# Substitutions in a minibinder against an ester cyclase

The target was an ester cyclase from Actinomycetes, with this sequence: MSEDQTAINKATCNRGTQAVNSGDADLISTTFDEVFDPDVLIRTPLPIGTTGVEAIKEVFTKLLGAFPDLHITTEDVIAEGDKVVSRNTVSGTHQGEYMGIPPTGKAVTWQEIMIVRFEDGRITETWGVVDVLSQMRQLGVIPAGPS

The starting design was a minibinder of 75 residues: GVKKKEVSKEVYENLKEAIKNQEFLEYEEFELPNGSEVLFLPDEHVFLLFYKKEGKYYAGEANEEELEEYLKLIN

The two are predicted to dock like this:
Amino acid sequence: MSEDQTAINKATCNRGTQAVNSGDADLISTTFDEVFDPDVLIRTPLPIGTTGVEAIKEVFTKLLGAFPDLHITTEDVIAEGDKVVSRNTVSGTHQGEYMGIPPTGKAVTWQEIMIVRFEDGRITETWGVVDVLSQMRQLGVIPAGPS
Amino acid sequence: GVKKKEVSKEVYENLKEAIKNQEFLEYEEFELPNGSEVLFLPDEHVFLLFYKKEGKYYAGEANEEELEEYLKLIN
């Protein structure tokens, strides 16, 4: 993978993130159709009912429904070969249903690490770690951890 | 001590599945004498407890010491 292609791949990931940060459902949908392969393999802790790029759109529809002020800050981006790795801080105010949890009004911040694989300029596979325990503790769904 | 909080069935199932399906997260499963399901997360040093009784659902968290104390109470 050339240095130019890794820079393009990083820029492609950033377009996706900026679309989400816009909060604009139409822009997100259009951008995701350009960034992701239609049959992208995704992994998510969220309950979803579809596959491919439509699944990623469903994830962010659910996230923005739960957190209308959702914001993704990319802390680090590393690209090598056909992969881009990003370390993200995500924040939002819990004002809609999230994973079956009614809105709590609480502000939450969690960490994510995502790895994406590119093929022909589009993302074809994603892996990720989402700090679900931190989310649930902040939302008061489970008691505070051990002292 | 171990604290369990009543949760909806949807939260009970979604949380348990989210933990089990998380990429790169190691876990071990076992059951306590009172029927509680445990997910042990060695990297987090935490025991997640899931318990159902009489149509109600509960979730909780403990460290090793808290779990040992809990076991004495339910035996």

The site on the target combined strands bearing Ile115 and Trp127 to Val130 with a helix bearing Val132, Leu133, Met136 and Arg137. Around them lay loops carrying Arg43 and Pro45, Met99 to Ile101, and Gly140 to Ser147.

All complexes described here were modeled, and the binding outcomes are predictions drawn from them rather than measurements. Each variant was compared with its parent, the best design up to that point.

## Variant 1: A18R

This substitution put a long, positively charged arginine in place of Ala18 in the binder's first helix. The starting design had no reliable placement on the target, so the alanine had no assignable contacts.

The change was computed to be unfavorable and was dropped. The variant could not be placed reliably either, which left no structural explanation.

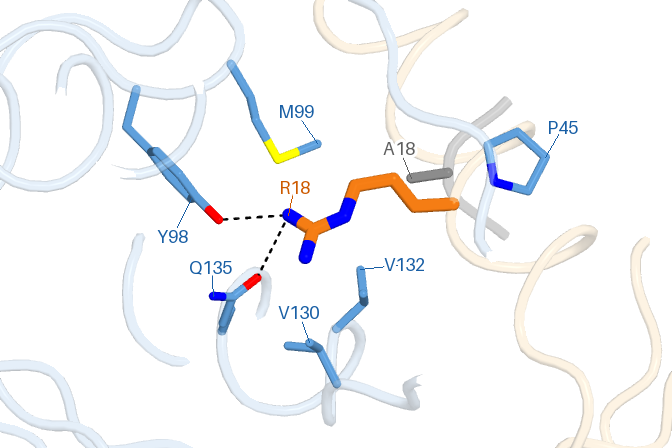
A18R is shown near target Pro45, Met99 and Val132, with the old side chain in gray, the new one in orange and target residues in blue. The close-ups each come from a single predicted structure, whose polar contacts are dashed; the description keeps to bonds found in a majority of the models.

## Variant 2: E10K

E10K reversed a charge in the binder's first helix. The partners of Glu10 were unknown, since the parent's position was still uncertain.

Lysine was predicted to be tolerated, with about the same result as glutamate. No dependable binding arrangement emerged, and the starting design remained the parent.

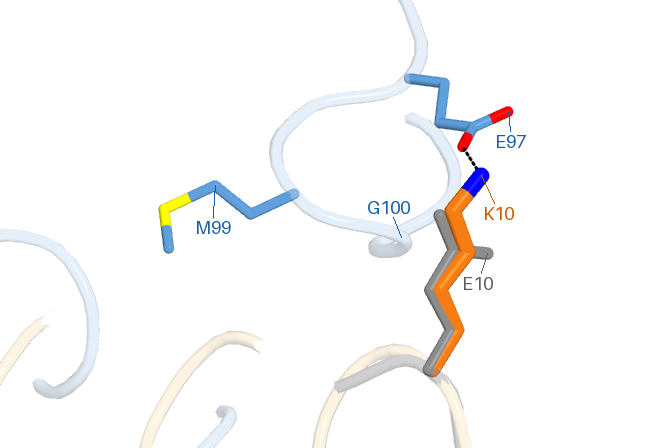
E10K is shown with target Glu97, Met99 and Gly100.

## Variant 3: E23D

E23D shortened an acidic side chain in a binder loop by one methylene group while keeping its charge. No contacts could be assigned to Glu23.

The predicted effect was positive, and the variant became the parent. The binder now took up a defined position. Its Asp23 formed a salt bridge with target Arg43, lay against target Trp127, and hydrogen bonded to the backbone of target Gly128 through both its side chain and its own backbone. The shorter side chain probably let the carboxylate reach the arginine and the strand together, anchoring the loop.

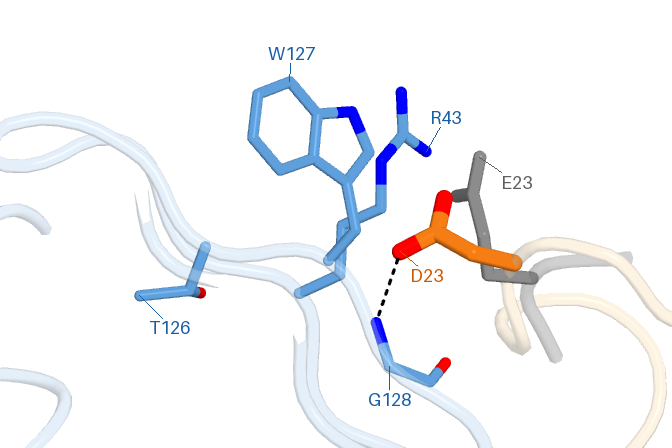
E23D is shown with target Arg43, Trp127 and Gly128.

## Variant 4: P33S

Serine replaced Pro33, a residue in the binder's first strand that made no lasting contact with the target.

The substitution was computed to be neutral and was not kept. Ser33 also stayed clear of the target. Removing a proline frees the backbone, but that seemed to matter little away from the interface.

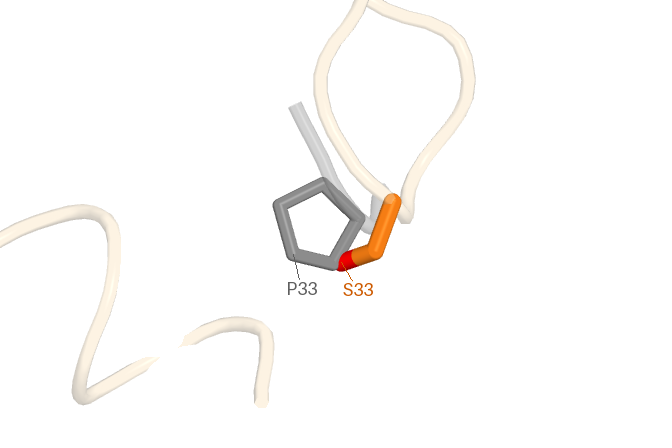
P33S is shown with no target residue near enough to be drawn.

## Variant 5: N14I

N14I exchanged an amide for a branched hydrocarbon in the binder's first helix. Asn14 had rested against target Met99 and hydrogen bonded to its backbone.

Isoleucine was predicted to be severely damaging, and the parent stood. The binder no longer had a dependable position on the target. Loss of the hydrogen bond is a plausible cause, because a hydrocarbon side chain cannot satisfy a polar backbone group, although the branched shape may also have fitted poorly.

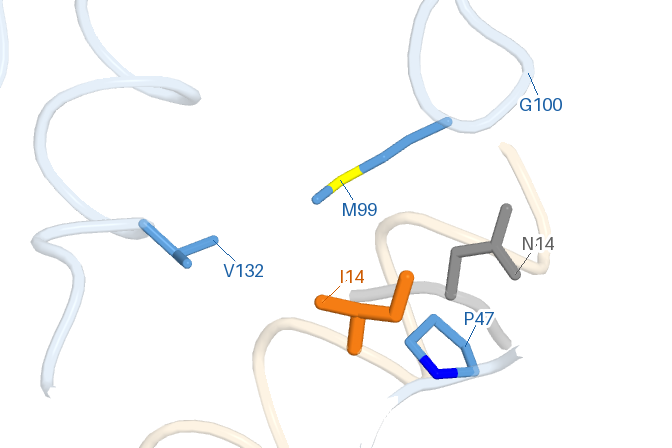
N14I is shown with target Pro47, Met99, Gly100 and Val132.

## Variant 6: A18I

Here isoleucine replaced binder Ala18, whose methyl group sat against target Pro45 and Val132 in the parent.

The predicted effect was strongly negative, so alanine stayed. Again the model gave no trustworthy arrangement. The space between those target residues probably had little room for more than a methyl group, a reading consistent with the earlier result for arginine. Hydrophobic surroundings do not always accept a larger hydrophobic side chain.

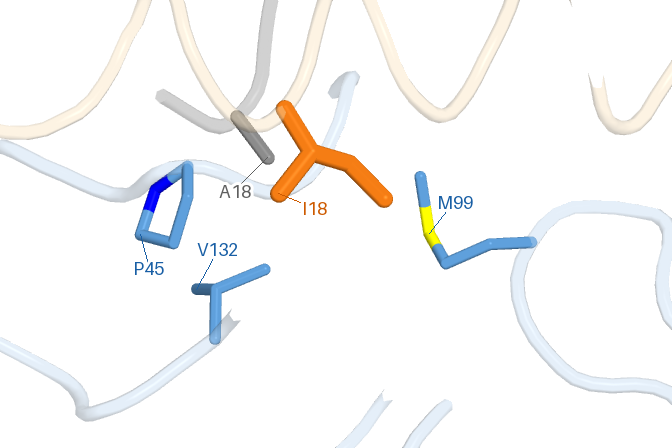
A18I is shown with target Pro45, Met99 and Val132.

## Variant 7: A59L

A59L enlarged a side chain on the binder's fourth strand, where Ala59 had only grazed target Pro143.

The change was computed to be favorable and was carried forward. Leu59 lightly brushed target Val141, Ile142 and Pro143, while the backbone-to-backbone hydrogen bond between binder Asp23 and target Gly128 dropped out of this model. Leucine may have covered the nonpolar loop better, but such faint contacts explain the gain only in part.

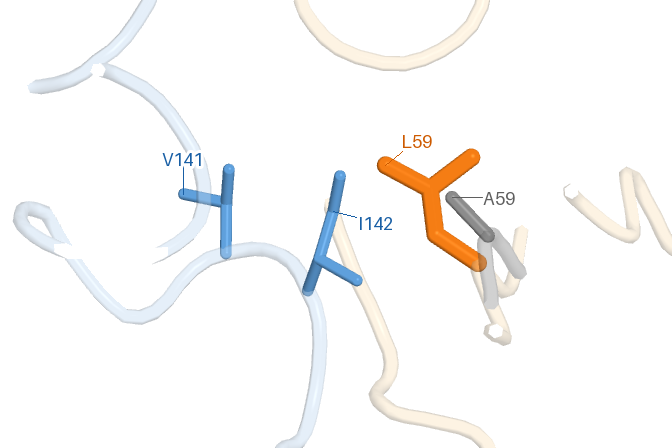
A59L is shown with target Val141 and Ile142.

## Variant 8: L15F

An aromatic ring replaced Leu15 in the binder's first helix. The leucine had been in contact with target Met136 and Ile142.

Phenylalanine was predicted to be advantageous and joined the parent. On the target, Phe15 kept Met136, gave up Ile142, and reached Met99, Ile101, Val132 and Val141. Binder Ile19 also settled against target Val132, and binder Leu59 against target Val141 and Ile142. The broad ring probably filled a hydrophobic hollow between the target's helix and loops that leucine had only partly occupied.

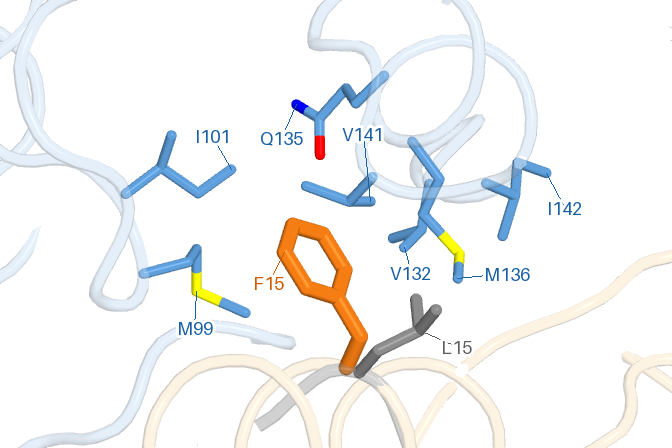
L15F is shown with target Met99, Ile101, Val132, Met136, Val141 and Ile142.

## Variant 9: N14Y, D23N and L48V

Three binder residues changed together. Asn14, which hydrogen bonded to target Met99, became tyrosine. Asp23, which engaged target Arg43, Trp127 and Gly128 and had regained its backbone pairing, became asparagine. Leu48, which leaned on target Leu133 from the third strand, became valine.

The combination was computed to be highly unfavorable and was discarded. Tyr14 touched target Pro47 and Met99 without the hydrogen bond. Asn23 still met Trp127 and Gly128 and added a hydrogen bond to target Thr44, but lost the salt bridge and backbone pairing. Val48 scarcely reached target Leu133 and Met136. Each substitution removed a plausibly useful interaction, so none could be blamed alone.

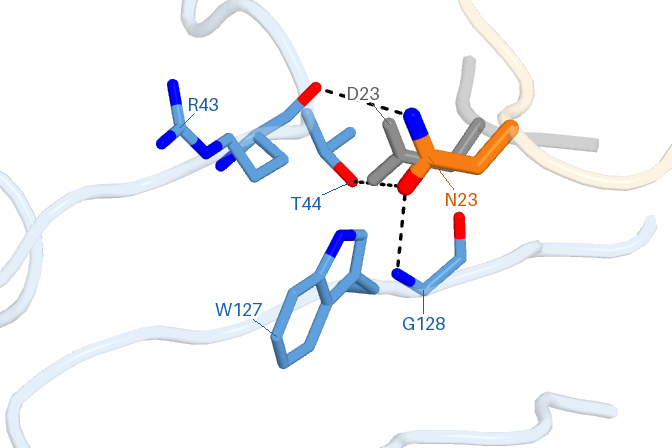
D23N is shown with target Arg43, Thr44, Trp127 and Gly128.

## Variant 10: F15Y, D23E and Y27K

This variant added a hydroxyl to binder Phe15, lengthened Asp23 to glutamate, and replaced the loop residue Tyr27 with lysine. Phe15 had occupied the hydrophobic patch around target Met136, and Asp23 had held target Arg43, Trp127 and Gly128. Tyr27 had no regular partner on the target.

Together the substitutions were predicted to be damaging, and none was kept. Tyr15 had the same neighbors as phenylalanine, and Lys27 stayed off the interface. Glu23 retained the salt bridge but lost Trp127 and Gly128, although binder Phe24 picked up target Val129. The loss agreed with the earlier preference for aspartate, but a hydroxyl in nonpolar surroundings may also have carried a cost.

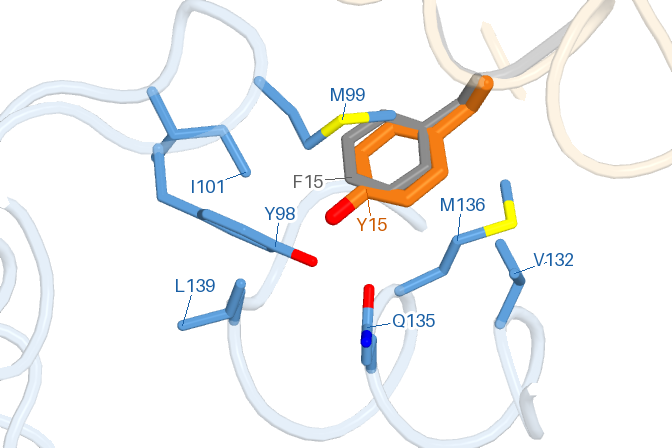
F15Y is shown with target Met99, Ile101, Val132 and Met136.

## Variant 11: K4L, D43A and Y51I

Nonpolar side chains replaced Lys4 and Asp43 in the binder's loops and Tyr51 in its third strand. Lys4 had skimmed target Pro143, and the others had no persistent contact with the target.

The predicted effect was positive, and all three substitutions passed into the parent. Leu4 still only skimmed Pro143, while Ala43 and Ile51 remained unengaged. Binder Lys5, Val46 and Glu66 lost their packing against target Gly140, Leu133 and Pro146, respectively. The contacts did not explain the improvement, and no single substitution could be credited.

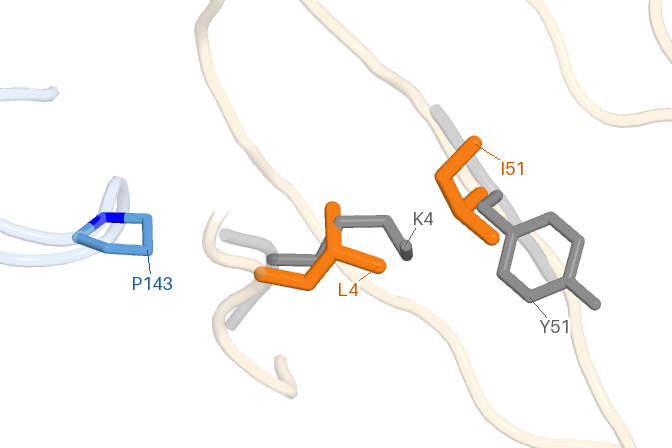
K4L and Y51I are shown with target Pro143.

## Variant 12: E44N

E44N put a shorter, neutral side chain into a binder loop. Glu44 had lain against target Leu133, close to the like charge of target Asp131.

Asparagine was computed to be unfavorable, and glutamate was retained. Asn44 still touched Leu133 and removed the apparent repulsion, so the contacts offered no clear reason. Glutamate's length or its wider electrostatic surroundings may have mattered more than the nearby acid.

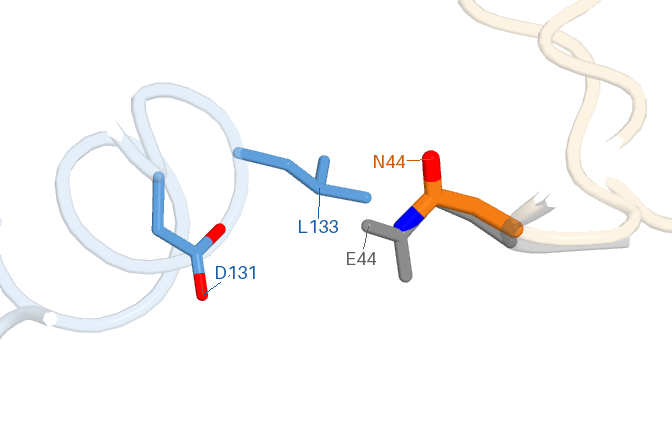
E44N is shown with target Asp131 and Leu133.

## Variant 13: Q22F

Phenylalanine replaced Gln22 in the loop after the binder's first helix. The glutamine had stretched along target Val129 and Val130 and hydrogen bonded to the backbone of Val130.

This substitution was predicted to be very damaging and was rejected. Phe22 met target Thr44, Leu46 and Val130, and bonded to Val130 through its backbone instead. Binder Asp23 lost its salt bridge to target Arg43 and its contact with Trp127, and binder Ala18 left target Pro45. Accommodating the ring probably shifted the loop at its neighbors' expense.

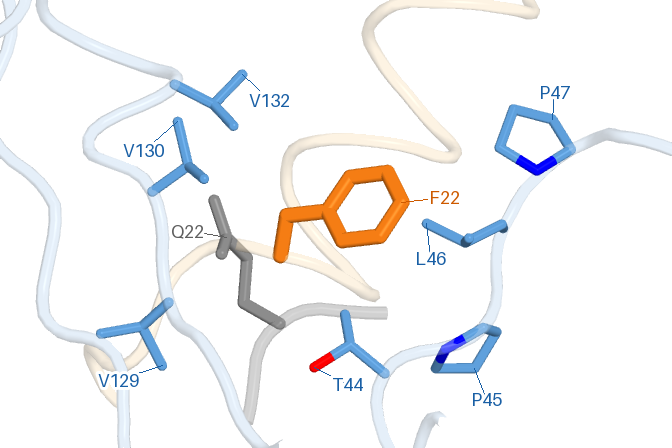
Q22F is shown with target Thr44, Pro45, Leu46, Val129 and Val130.

## Variant 14: E10K, Q22M and D23E

Binder Glu10 became lysine, Gln22 methionine and Asp23 glutamate. Glu10 had touched target Gly100 near the similarly charged Glu97. Gln22 and Asp23 had gripped the target strand from Trp127 to Val130, with Asp23 also paired to Arg43.

The predicted effect was strongly negative, leaving the parent unchanged. New salt bridges linked Lys10 to target Glu97 and binder Glu44 to target Arg137. However, Met22 lay against target Pro45, Val129 and Val132 with no hydrogen bond, and Glu23 merely touched Arg43. Binder Phe24 also lost target Ile115. Loosening this loop likely outweighed the new charge pairs, though the individual effects could not be separated.

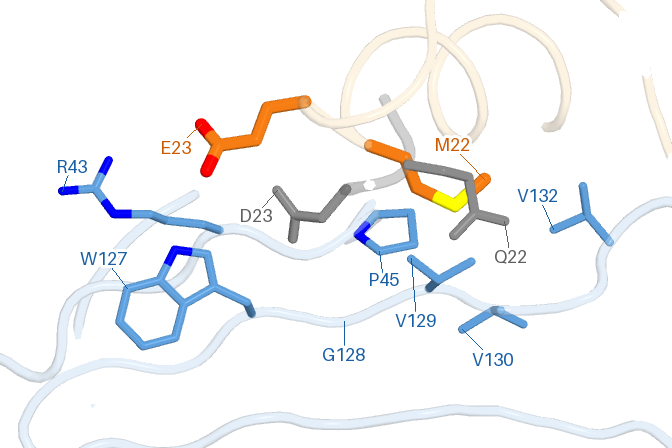
Q22M and D23E are shown with target Arg43, Pro45, Trp127 to Val130, and Val132.

## Variant 15: V7W

Tryptophan replaced Val7 in the loop before the binder's first helix. The valine had made only glancing contact with target Val141.

The change was computed to be highly unfavorable and was not adopted. Trp7 pressed against target Ile101 and Val141 and hydrogen bonded to the latter's backbone. Meanwhile binder Lys5 and Val11 lost Val141, and binder Ala18 lost target Pro45. The bulky indole apparently competed for surface that other binder residues already covered.

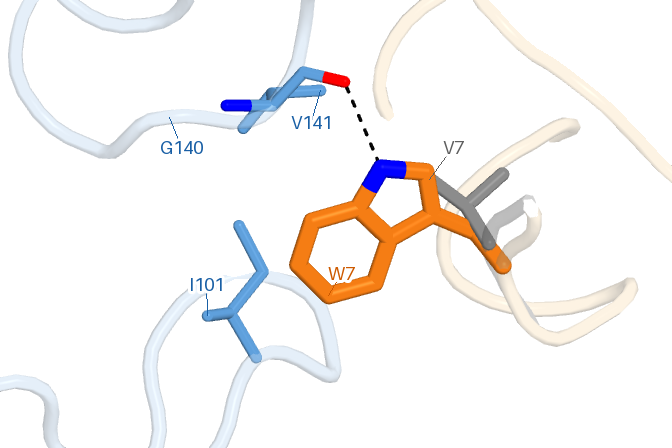
V7W is shown with target Ile101, Gly140 and Val141.

## Variant 16: I19K

I19K introduced a charge into the binder's first helix, where Ile19 had rested on target Val132.

Lysine was predicted to be severely damaging, so isoleucine stayed. Lys19 hardly reached Val132. Binder Asn21 gained target Pro45, but Ala18 lost it, Gln22 no longer packed against target Val130, and Asp23 lost its salt bridge. A flexible, charged side chain probably suited this nonpolar spot poorly, and the disturbance seemed to spread into the adjoining loop.

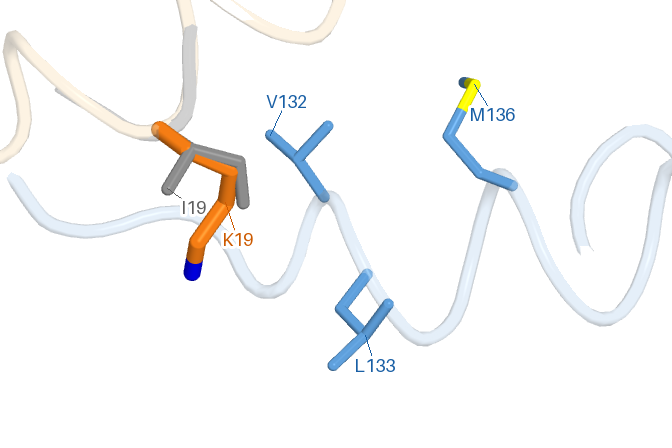
I19K is shown with target Val132, Leu133 and Met136.

## The final design

The best design was variant 11, which carried K4L, L15F, E23D, D43A, Y51I and A59L. It was computed to be far more favorable than the starting design, and its interface was modeled with confidence.

Its sequence was: GVKLKEVSKEVYENFKEAIKNQDFLEYEEFELPNGSEVLFLPAEHVFLLFIKKEGKYYLGEANEEELEEYLKLIN

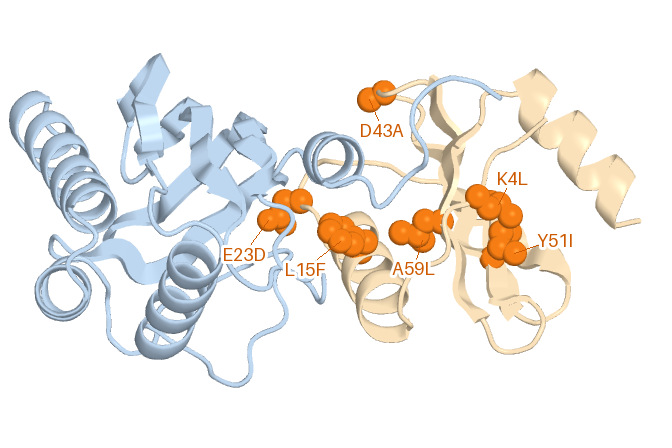
The whole final complex is shown with the target in pale blue, the binder in pale orange and the side chains that differ from the start as orange spheres.

## What this target wants from a binder

The predictions favored a hydrophobic face on the binder's first helix, matched in size to the target. Phe15 spanned target Met99, Ile101, Val132, Met136 and Val141, with Val11 alongside it. A small Ala18 fitted against target Pro45 and Val132, and a nonpolar Ile19 also covered Val132. From the binder's strands, Leu48 met target Leu133 and Leu59 met target Val141.

They also favored precisely placed polar groups. Binder Asn14, Gln22 and Asp23 hydrogen bonded to the target backbone at Met99, Val130 and Gly128, respectively. Position 23 did best with a short acid that could pair with target Arg43 while holding the strand. Binder Phe24, against target Ile115 and Trp127, and Glu61, paired with target Arg137, were also part of the modeled interface but were never varied.

The predictions argued against extra bulk at binder positions 7 and 18, nonpolar replacements at 14 and 22, lysine at 19, glutamate at 23 and asparagine at 44. Above all, they favored keeping the helix face and the loop at positions 22 to 24 seated together, since new contacts did not compensate when those were dislodged.